Scientist: The target is a response regulatory domain-containing protein from unclassified Ignavibacteria, possibly one domain of it: MNILIVDDSPQIRINLKKFLSEIKGINVSGEAESSGDAVELINKIKPELIILDVELKNSSGFDVLKYVKKNMHSIVIMFTNHSSGYKNKAQAERADFFFDKTTELDKLLTTIKDLI

The starting design is an 81-residue minibinder: SIYELIEELEEAESFEEAIEILEELKEILEEEPELFSEEIKRKILRVGWSKAMQLLKENKDDPEAYELNNRAMDILPKFLQ

Backbone model:
């Protein structure tokens, strides 16, 4: 299962990759810091799953979510801070899953394992 | 006890303290893995990750904090198995 990580924090992406490397059957195929870069990579690598932050470099993860839901079949897991403020919009925009970046790593990892 | 260590991890005020607790938890995992239910392992992952995120945020201008985070993140994923 090919995964794209979209988050504007290099340290968050480093940390996530350390956890994901312990899960058999997945591969982190790319990383992006902005919605524009994410869309370019999505078209190139056609990831099966996208871990997506809302607050990106000079852009919004909701733009990536809208693009994917219109054009792709990728599973989108929103993984973001201040999740209570974004949850209704993420639901309305049809995110597949939505987890808090600070408090819900365990749910993210369990969900990914179940999707393999 | 493992529960006391998890509580101490949740209350840790530095990366050094958190790493010491994580190393102790890892040592117990290696010697007595049967003590770690899936629920306990998920709690360690949740608490450890949240603590690291908190400490990085509080120390965002300290380069040493990022190195200490990397050390913590070398230990914490062992509880994913």

Where do they meet?

Colleague: The binder's helices 3 and 4 cover a hydrophobic patch that includes the target's I12, L16, F19, F79, L105 and L109, bordered by its charged K18, E22, D106 and K113. All structures and outcomes here are computed, not measured. Each trial is compared with the reference, the best design so far. Substitutions are always in the binder, and the residues they touch are the target's.

Scientist: The first trial changes P to E at position 77 and L to Q at 80, both in helix 4. P77 rests against the target's K18 and F19, and L80 against I23, L109 and K113.

Colleague: The pair is predicted to be harmful. E77 keeps proline's contacts but brings a negative charge near the target's E22, so repulsion may contribute. Q80 hydrogen-bonds to the backbone of F19 while losing I23 and K113.

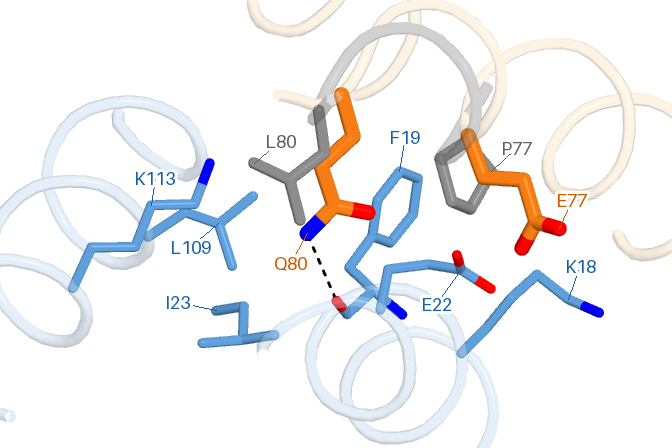
L80Q and P77E near the target's K18, F19, E22 and I23, with old side chains gray, new ones orange and target residues blue. In every panel, a dashed line is a polar contact in that particular model; the discussion ignores those that don't recur across predictions.

Scientist: What about L to A at position 80, with R to K at 46? R46, in helix 3, forms a salt bridge with the target's D106.

Colleague: That is predicted to be harmless, though no gain, so the reference stays. K46 loses the bridge, while A80 touches F19 and keeps the backbone hydrogen bond to K113. Small new contacts elsewhere may compensate.

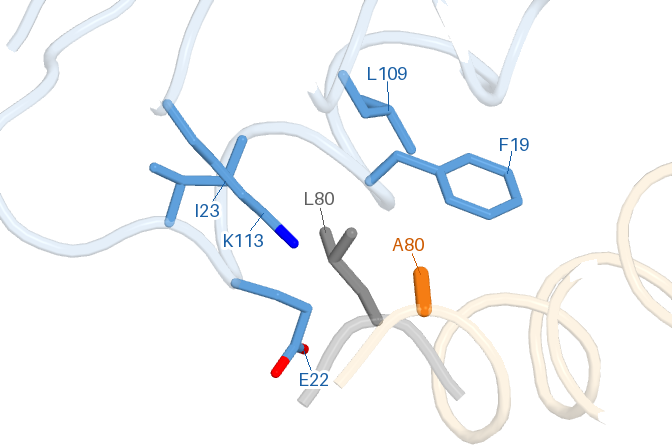
L80A beside the target's F19, I23, L109 and K113.

Scientist: Next comes M to F at position 53, with L to F at 80. M53, in helix 3, lies against the target's I12 and K101.

Colleague: Affinity is expected to fall. Both rings keep the old packing partners, with F53 adding T102 and F80 adding E22. The binder's Q81 loses its hydrogen bond to E22, but the contacts offer no clear explanation.

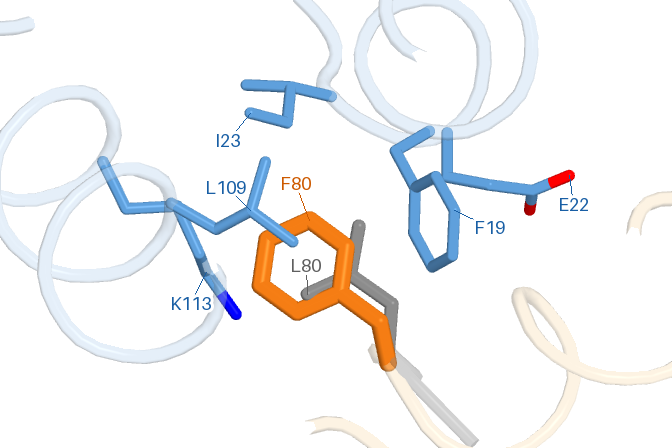
L80F with the target's E22, I23, L109 and K113.

Scientist: And L to I at position 45, with Q to N at 81? L45, in helix 3, touches the target's F19, and the terminal Q81 hydrogen-bonds to the backbone of E22.

Colleague: These are predicted to be helpful, and both enter the reference. I45 keeps F19 and also reaches L105, whereas N81 only grazes E22. The branched isoleucine may fit the hydrophobic patch better, though neither substitution is tested alone.

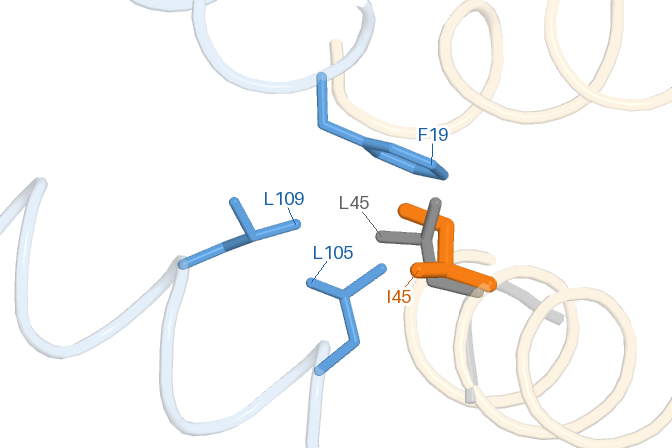
L45I near the target's F19, L105 and L109.

Scientist: Now Y to E at position 3, in helix 1 with no lasting target contact, and P to V at 77, where proline meets K18 and F19.

Colleague: Expected affinity is about unchanged, and neither is kept. E3 makes no stable contact either, and V77 takes over proline's partners, plausibly because both side chains are compact and nonpolar.

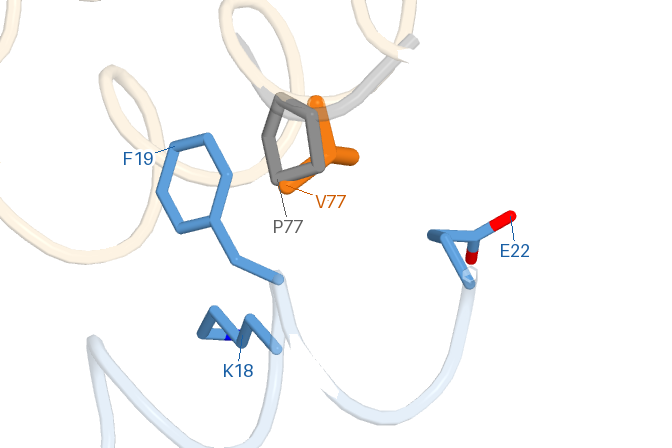
P77V beside the target's K18, F19 and E22.

Scientist: Suppose W becomes Y at position 49 and N becomes S at 69. W49, in helix 3, contacts the target's N15, L16, F19, F79, T102 and L105 and hydrogen-bonds to the backbone of K101. N69, in helix 4, hydrogen-bonds to N15.

Colleague: The prediction is that this is harmful. Y49 retains only N15, F19 and L105, and both hydrogen bonds disappear. Tyrosine probably cannot fill the space that tryptophan's larger ring system occupies, and it lacks the ring NH.

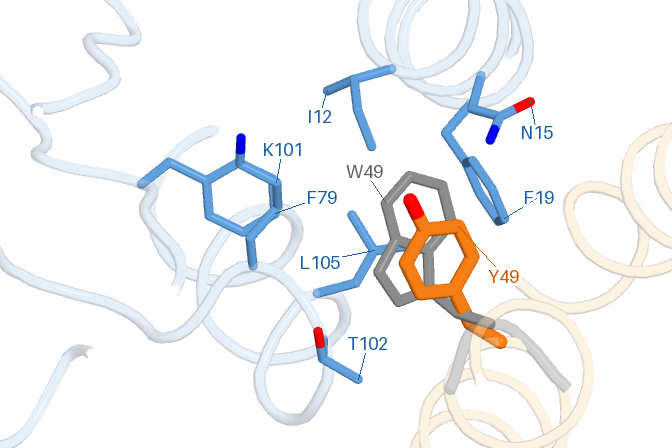
W49Y among the target's N15, F19, F79, K101 and L105.

Scientist: What of S to G at position 50, with L to V at 80? S50, in helix 3, hydrogen-bonds to the backbone of T102, and L80 still reaches I23, L109 and K113.

Colleague: Together they are expected to enhance affinity, and both are carried forward. G50 hardly meets T102. V80 lies against E22 and keeps the backbone bond to K113, while the binder's I45 trades F19 for D106 and L109. Smaller side chains may let helix 3 settle differently against the target.

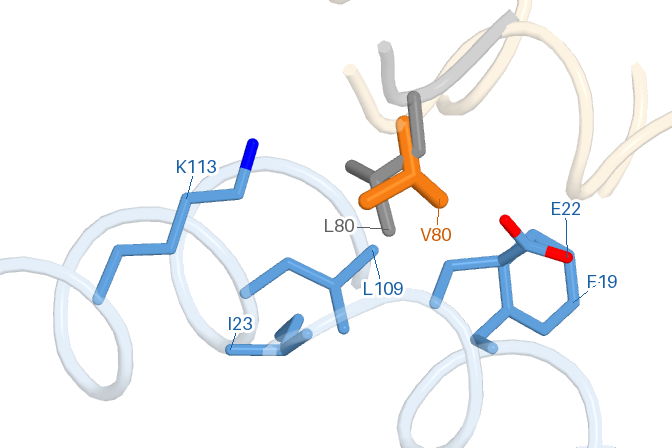
L80V near the target's F19, E22, L109 and K113.

Scientist: Then R to N at position 46 and M to D at 53, replacing the bridge to D106 and the packing against I12 and K101?

Colleague: This trial is predicted to be harmful. N46 hydrogen-bonds to D106 and to the backbone of T103, L105 and D106, but D53 merely brushes T102. Those bonds apparently fail to offset the lost salt bridge and nonpolar packing.

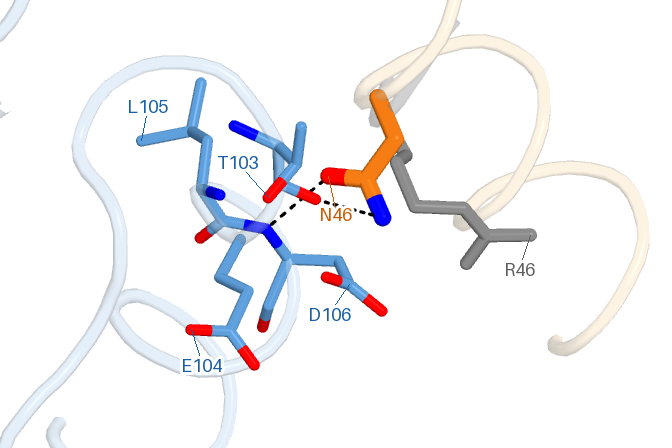
R46N with the target's T103, L105 and D106.

Scientist: Take W to M at position 49, with N to L at 69. Again, W49 spans the patch and N69 bonds to N15.

Colleague: Affinity is expected to drop sharply. M49 reaches only F19 and L105, L69 has no lasting partner, and the binder's M53 and Y66 lose I12 and Q11. Hydrophobicity alone seems insufficient at 49, where the breadth of the ring probably matters.

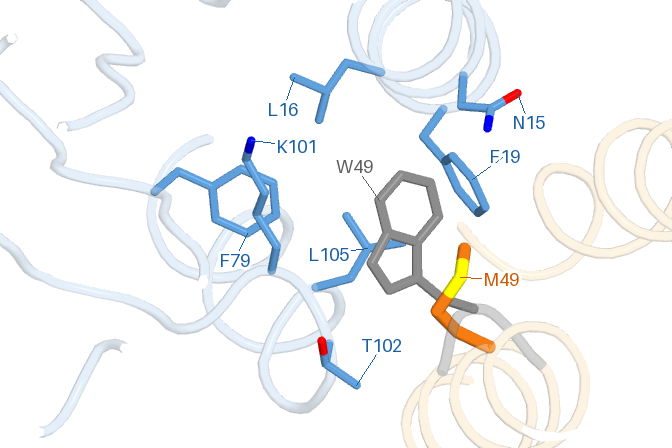
W49M among the target's F19, F79, K101 and L105.

Scientist: How about Y to S at position 66 and V to Y at 80? Y66, in helix 4, leans on the target's Q11, and V80 touches E22 and bonds to K113.

Colleague: They are predicted to be harmful. S66 scarcely reaches Q11. Y80 contacts F19, E22, I23 and L109 but loses the K113 bond, and the binder's I45 shifts from L105, D106 and L109 back to F19. The ring may displace I45.

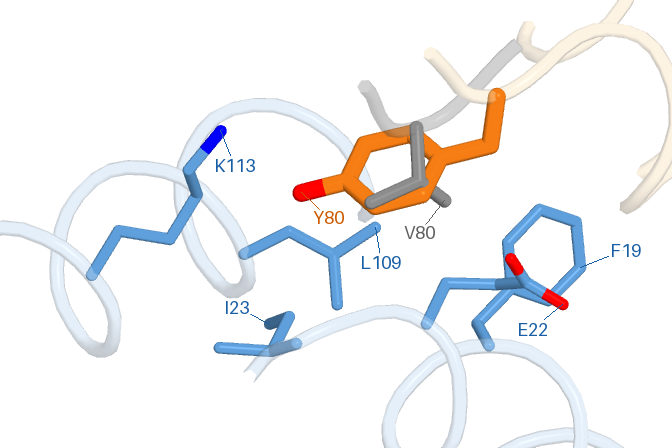
V80Y beside the target's F19, E22, I23 and L109.

Scientist: Next, R to L at position 42 and L to K at 76. R42, in helix 3, touches the target's D106, and L76, in helix 4, sits against F19.

Colleague: That is predicted to be very harmful. No reliable binding arrangement emerges, so there are no new contacts to read. Placing a charge against F19 could be costly, as could removing one near D106.

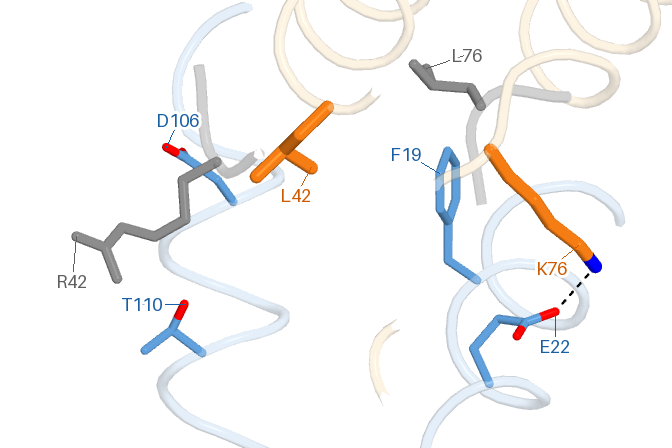
L76K and R42L with the target's F19, E22, D106 and T110.

Scientist: And R to A at position 46, the partner of D106, with P to E at 77, beside K18 and F19?

Colleague: A large reduction in affinity is expected. A46 still touches D106 but cannot form a salt bridge. E77 loses proline's packing and again sits near the target's E22. Electrostatics probably worsen on both sides of the patch.

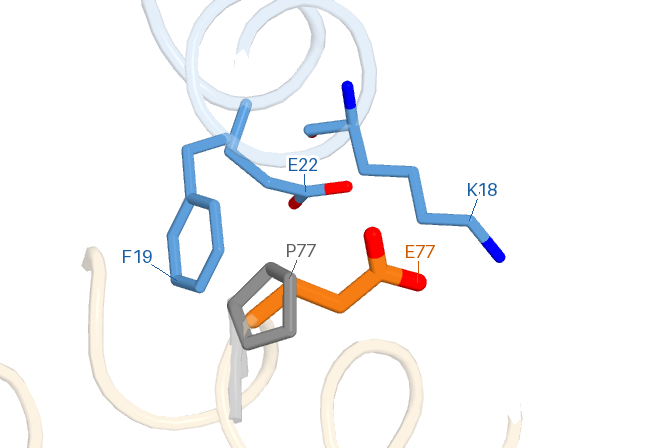
P77E near the target's K18, F19 and E22.

Scientist: Now L to Q at position 56, with P to V at 77. L56, in helix 3, just skims the target's Q11, and P77 still meets K18 and F19.

Colleague: The combination is predicted to be helpful and becomes the reference. V77 keeps both partners, and Q56 has no stable contact. The binder's M53 gains T102, and its N70 regains a backbone hydrogen bond to K18. Valine, unlike proline, offers the helix a backbone NH, but it brought no gain alongside the position 3 substitution, so the credit is uncertain.

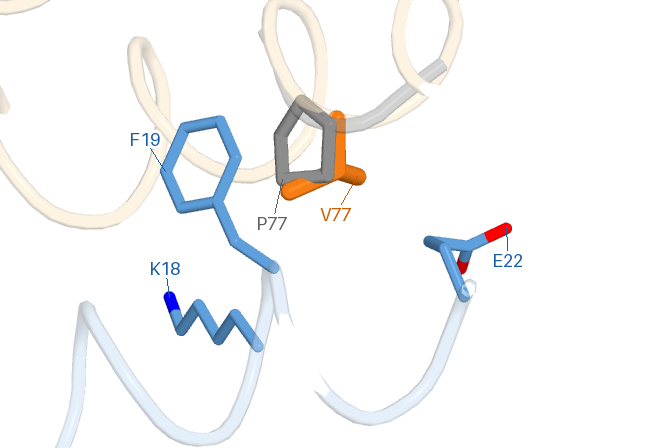
P77V against the target's K18 and F19, with E22 nearby.

Scientist: What happens with Y to Q at position 66 and N to S at 69, which contact Q11 and N15 respectively?

Colleague: Those are predicted to be harmless, and the reference stands. Q66 both touches and hydrogen-bonds to Q11, while S69 loses N15. Either the new bond compensates or the N15 bond matters little. This suggests that replacing W49 was the main cost when S69 appeared earlier.

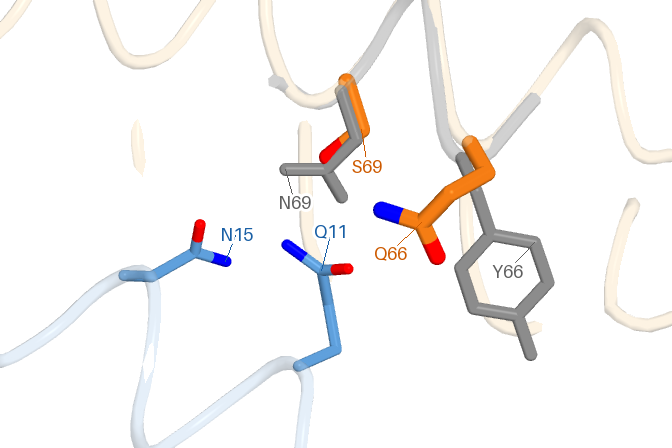
Y66Q and N69S with the target's Q11 and N15.

Scientist: Consider L to K at position 68, in helix 4 without a steady partner, and V to F at 80. V80 now touches F19 and E22, besides bonding to K113.

Colleague: Lower affinity is expected. K68 finds no partner either. F80 adds packing with I23, L109 and K113, but the backbone bond goes, and the binder's I45 loses D106 and L109. As with tyrosine, the ring may crowd this corner.

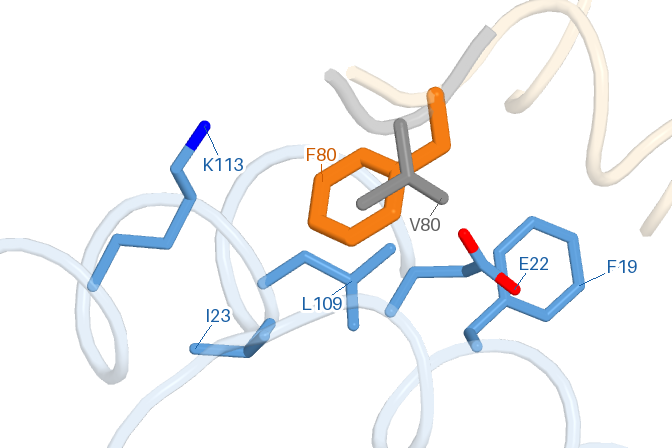
V80F among the target's F19, E22, I23, L109 and K113.

Scientist: And the same V to F at position 80, with V to T at 77, where valine contacts K18 and F19?

Colleague: This too is predicted to be harmful. T77 preserves valine's contacts, while F80 repeats its pattern and I45 again loses D106 and L109. That recurrence points toward the ring, although threonine's polarity could contribute.

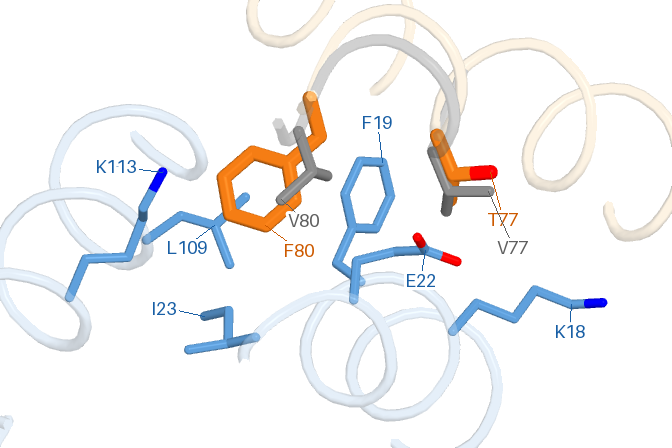
V80F and V77T near the target's K18, F19, I23 and L109.

Scientist: What about D to Y at position 74 and V to W at 77? D74, in helix 4, forms a salt bridge with the target's K18, which V77 touches along with F19.

Colleague: They are expected to reduce affinity greatly. Y74 makes no lasting contact, and W77 trades K18 for E22. The binder's I45 and W49 also lose contacts, so the bulk may disturb the wider fit.

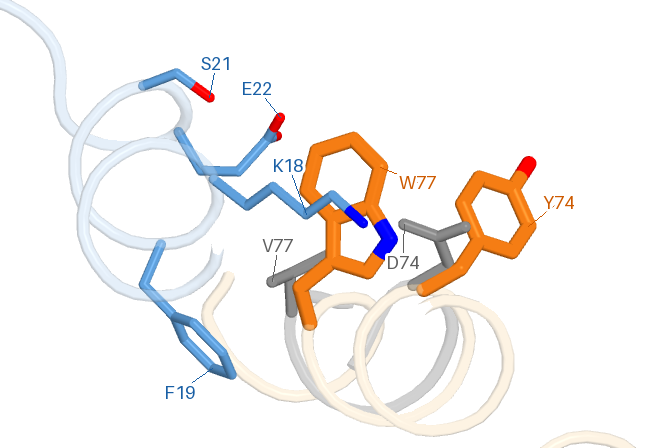
V77W and D74Y beside the target's K18, F19 and E22.

Scientist: Then W to D at position 49 and V to D at 80? W49 covers the patch from I12 to L105, and V80 meets F19, E22 and K113.

Colleague: The predicted harm is severe, and the complex cannot be modelled with confidence. Presumably D49 leaves a cavity and puts a charge on a nonpolar surface, while D80 could repel E22.

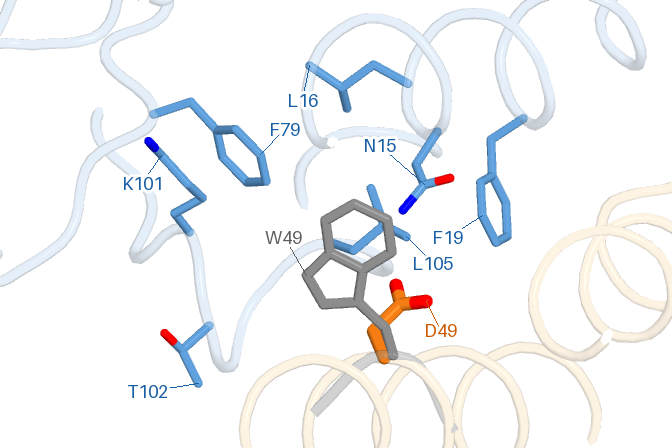
W49D, laid onto the reference's pose, among the target's N15, F19, F79 and L105.

Scientist: And R to V at position 42, which touches D106, with D to Y at 74, the partner of K18?

Colleague: That pair is predicted to be harmful. V42 still touches D106, but without a complementary charge, and Y74 again gives up the salt bridge. The loss is milder than when Y74 accompanied W77, hinting that tryptophan added a cost of its own.

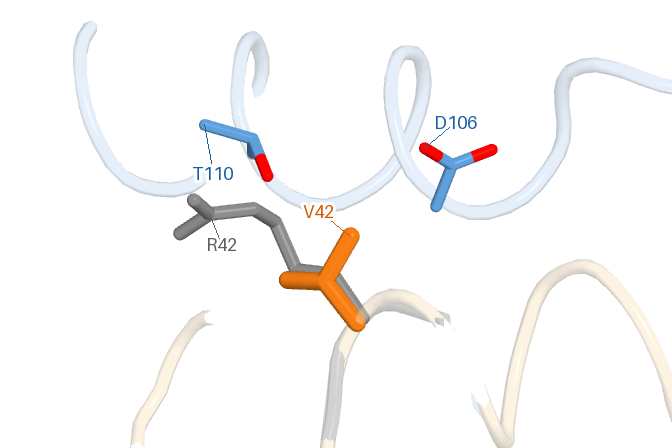
R42V near the target's D106 and T110.

Scientist: Which design is best overall?

Colleague: The one carrying I45, G50, Q56, V77, V80 and N81: SIYELIEELEEAESFEEAIEILEELKEILEEEPELFSEEIKRKIIRVGWGKAMQLQKENKDDPEAYELNNRAMDILVKFVN

Its interface is modelled confidently, and its predicted binding is far better than the starting design's.

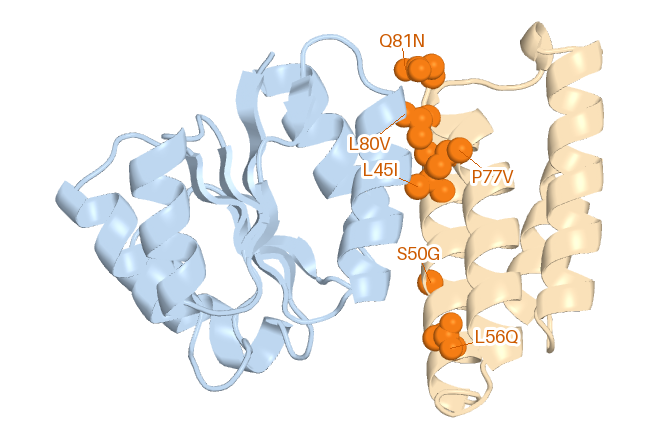
The final complex, with the target pale blue, the binder pale orange and side chains that differ from the start as orange spheres.

Scientist: So what does this target want from a binder?

Colleague: The predictions favor tryptophan at binder position 49, spanning the hydrophobic patch and hydrogen-bonding to the target's K101 backbone. Around it they favor nonpolar side chains: I45 against L105 and L109, M53 against I12, and M73 and L76 against F19. Compact residues such as valine suit 77 and 80, and glycine is accommodated at 50.

At the rim, they favor R42 and R46 near the target's D106, and D74 opposite its K18, although lysine at 46 is tolerated in one pairing. Positions 66 and 69 allow some polar alternatives.

They disfavor smaller residues at 49, aromatic rings at 77 or 80, acids near the target's E22, and probably charges against the hydrophobic patch. Since every trial pairs substitutions, these individual preferences remain inferences.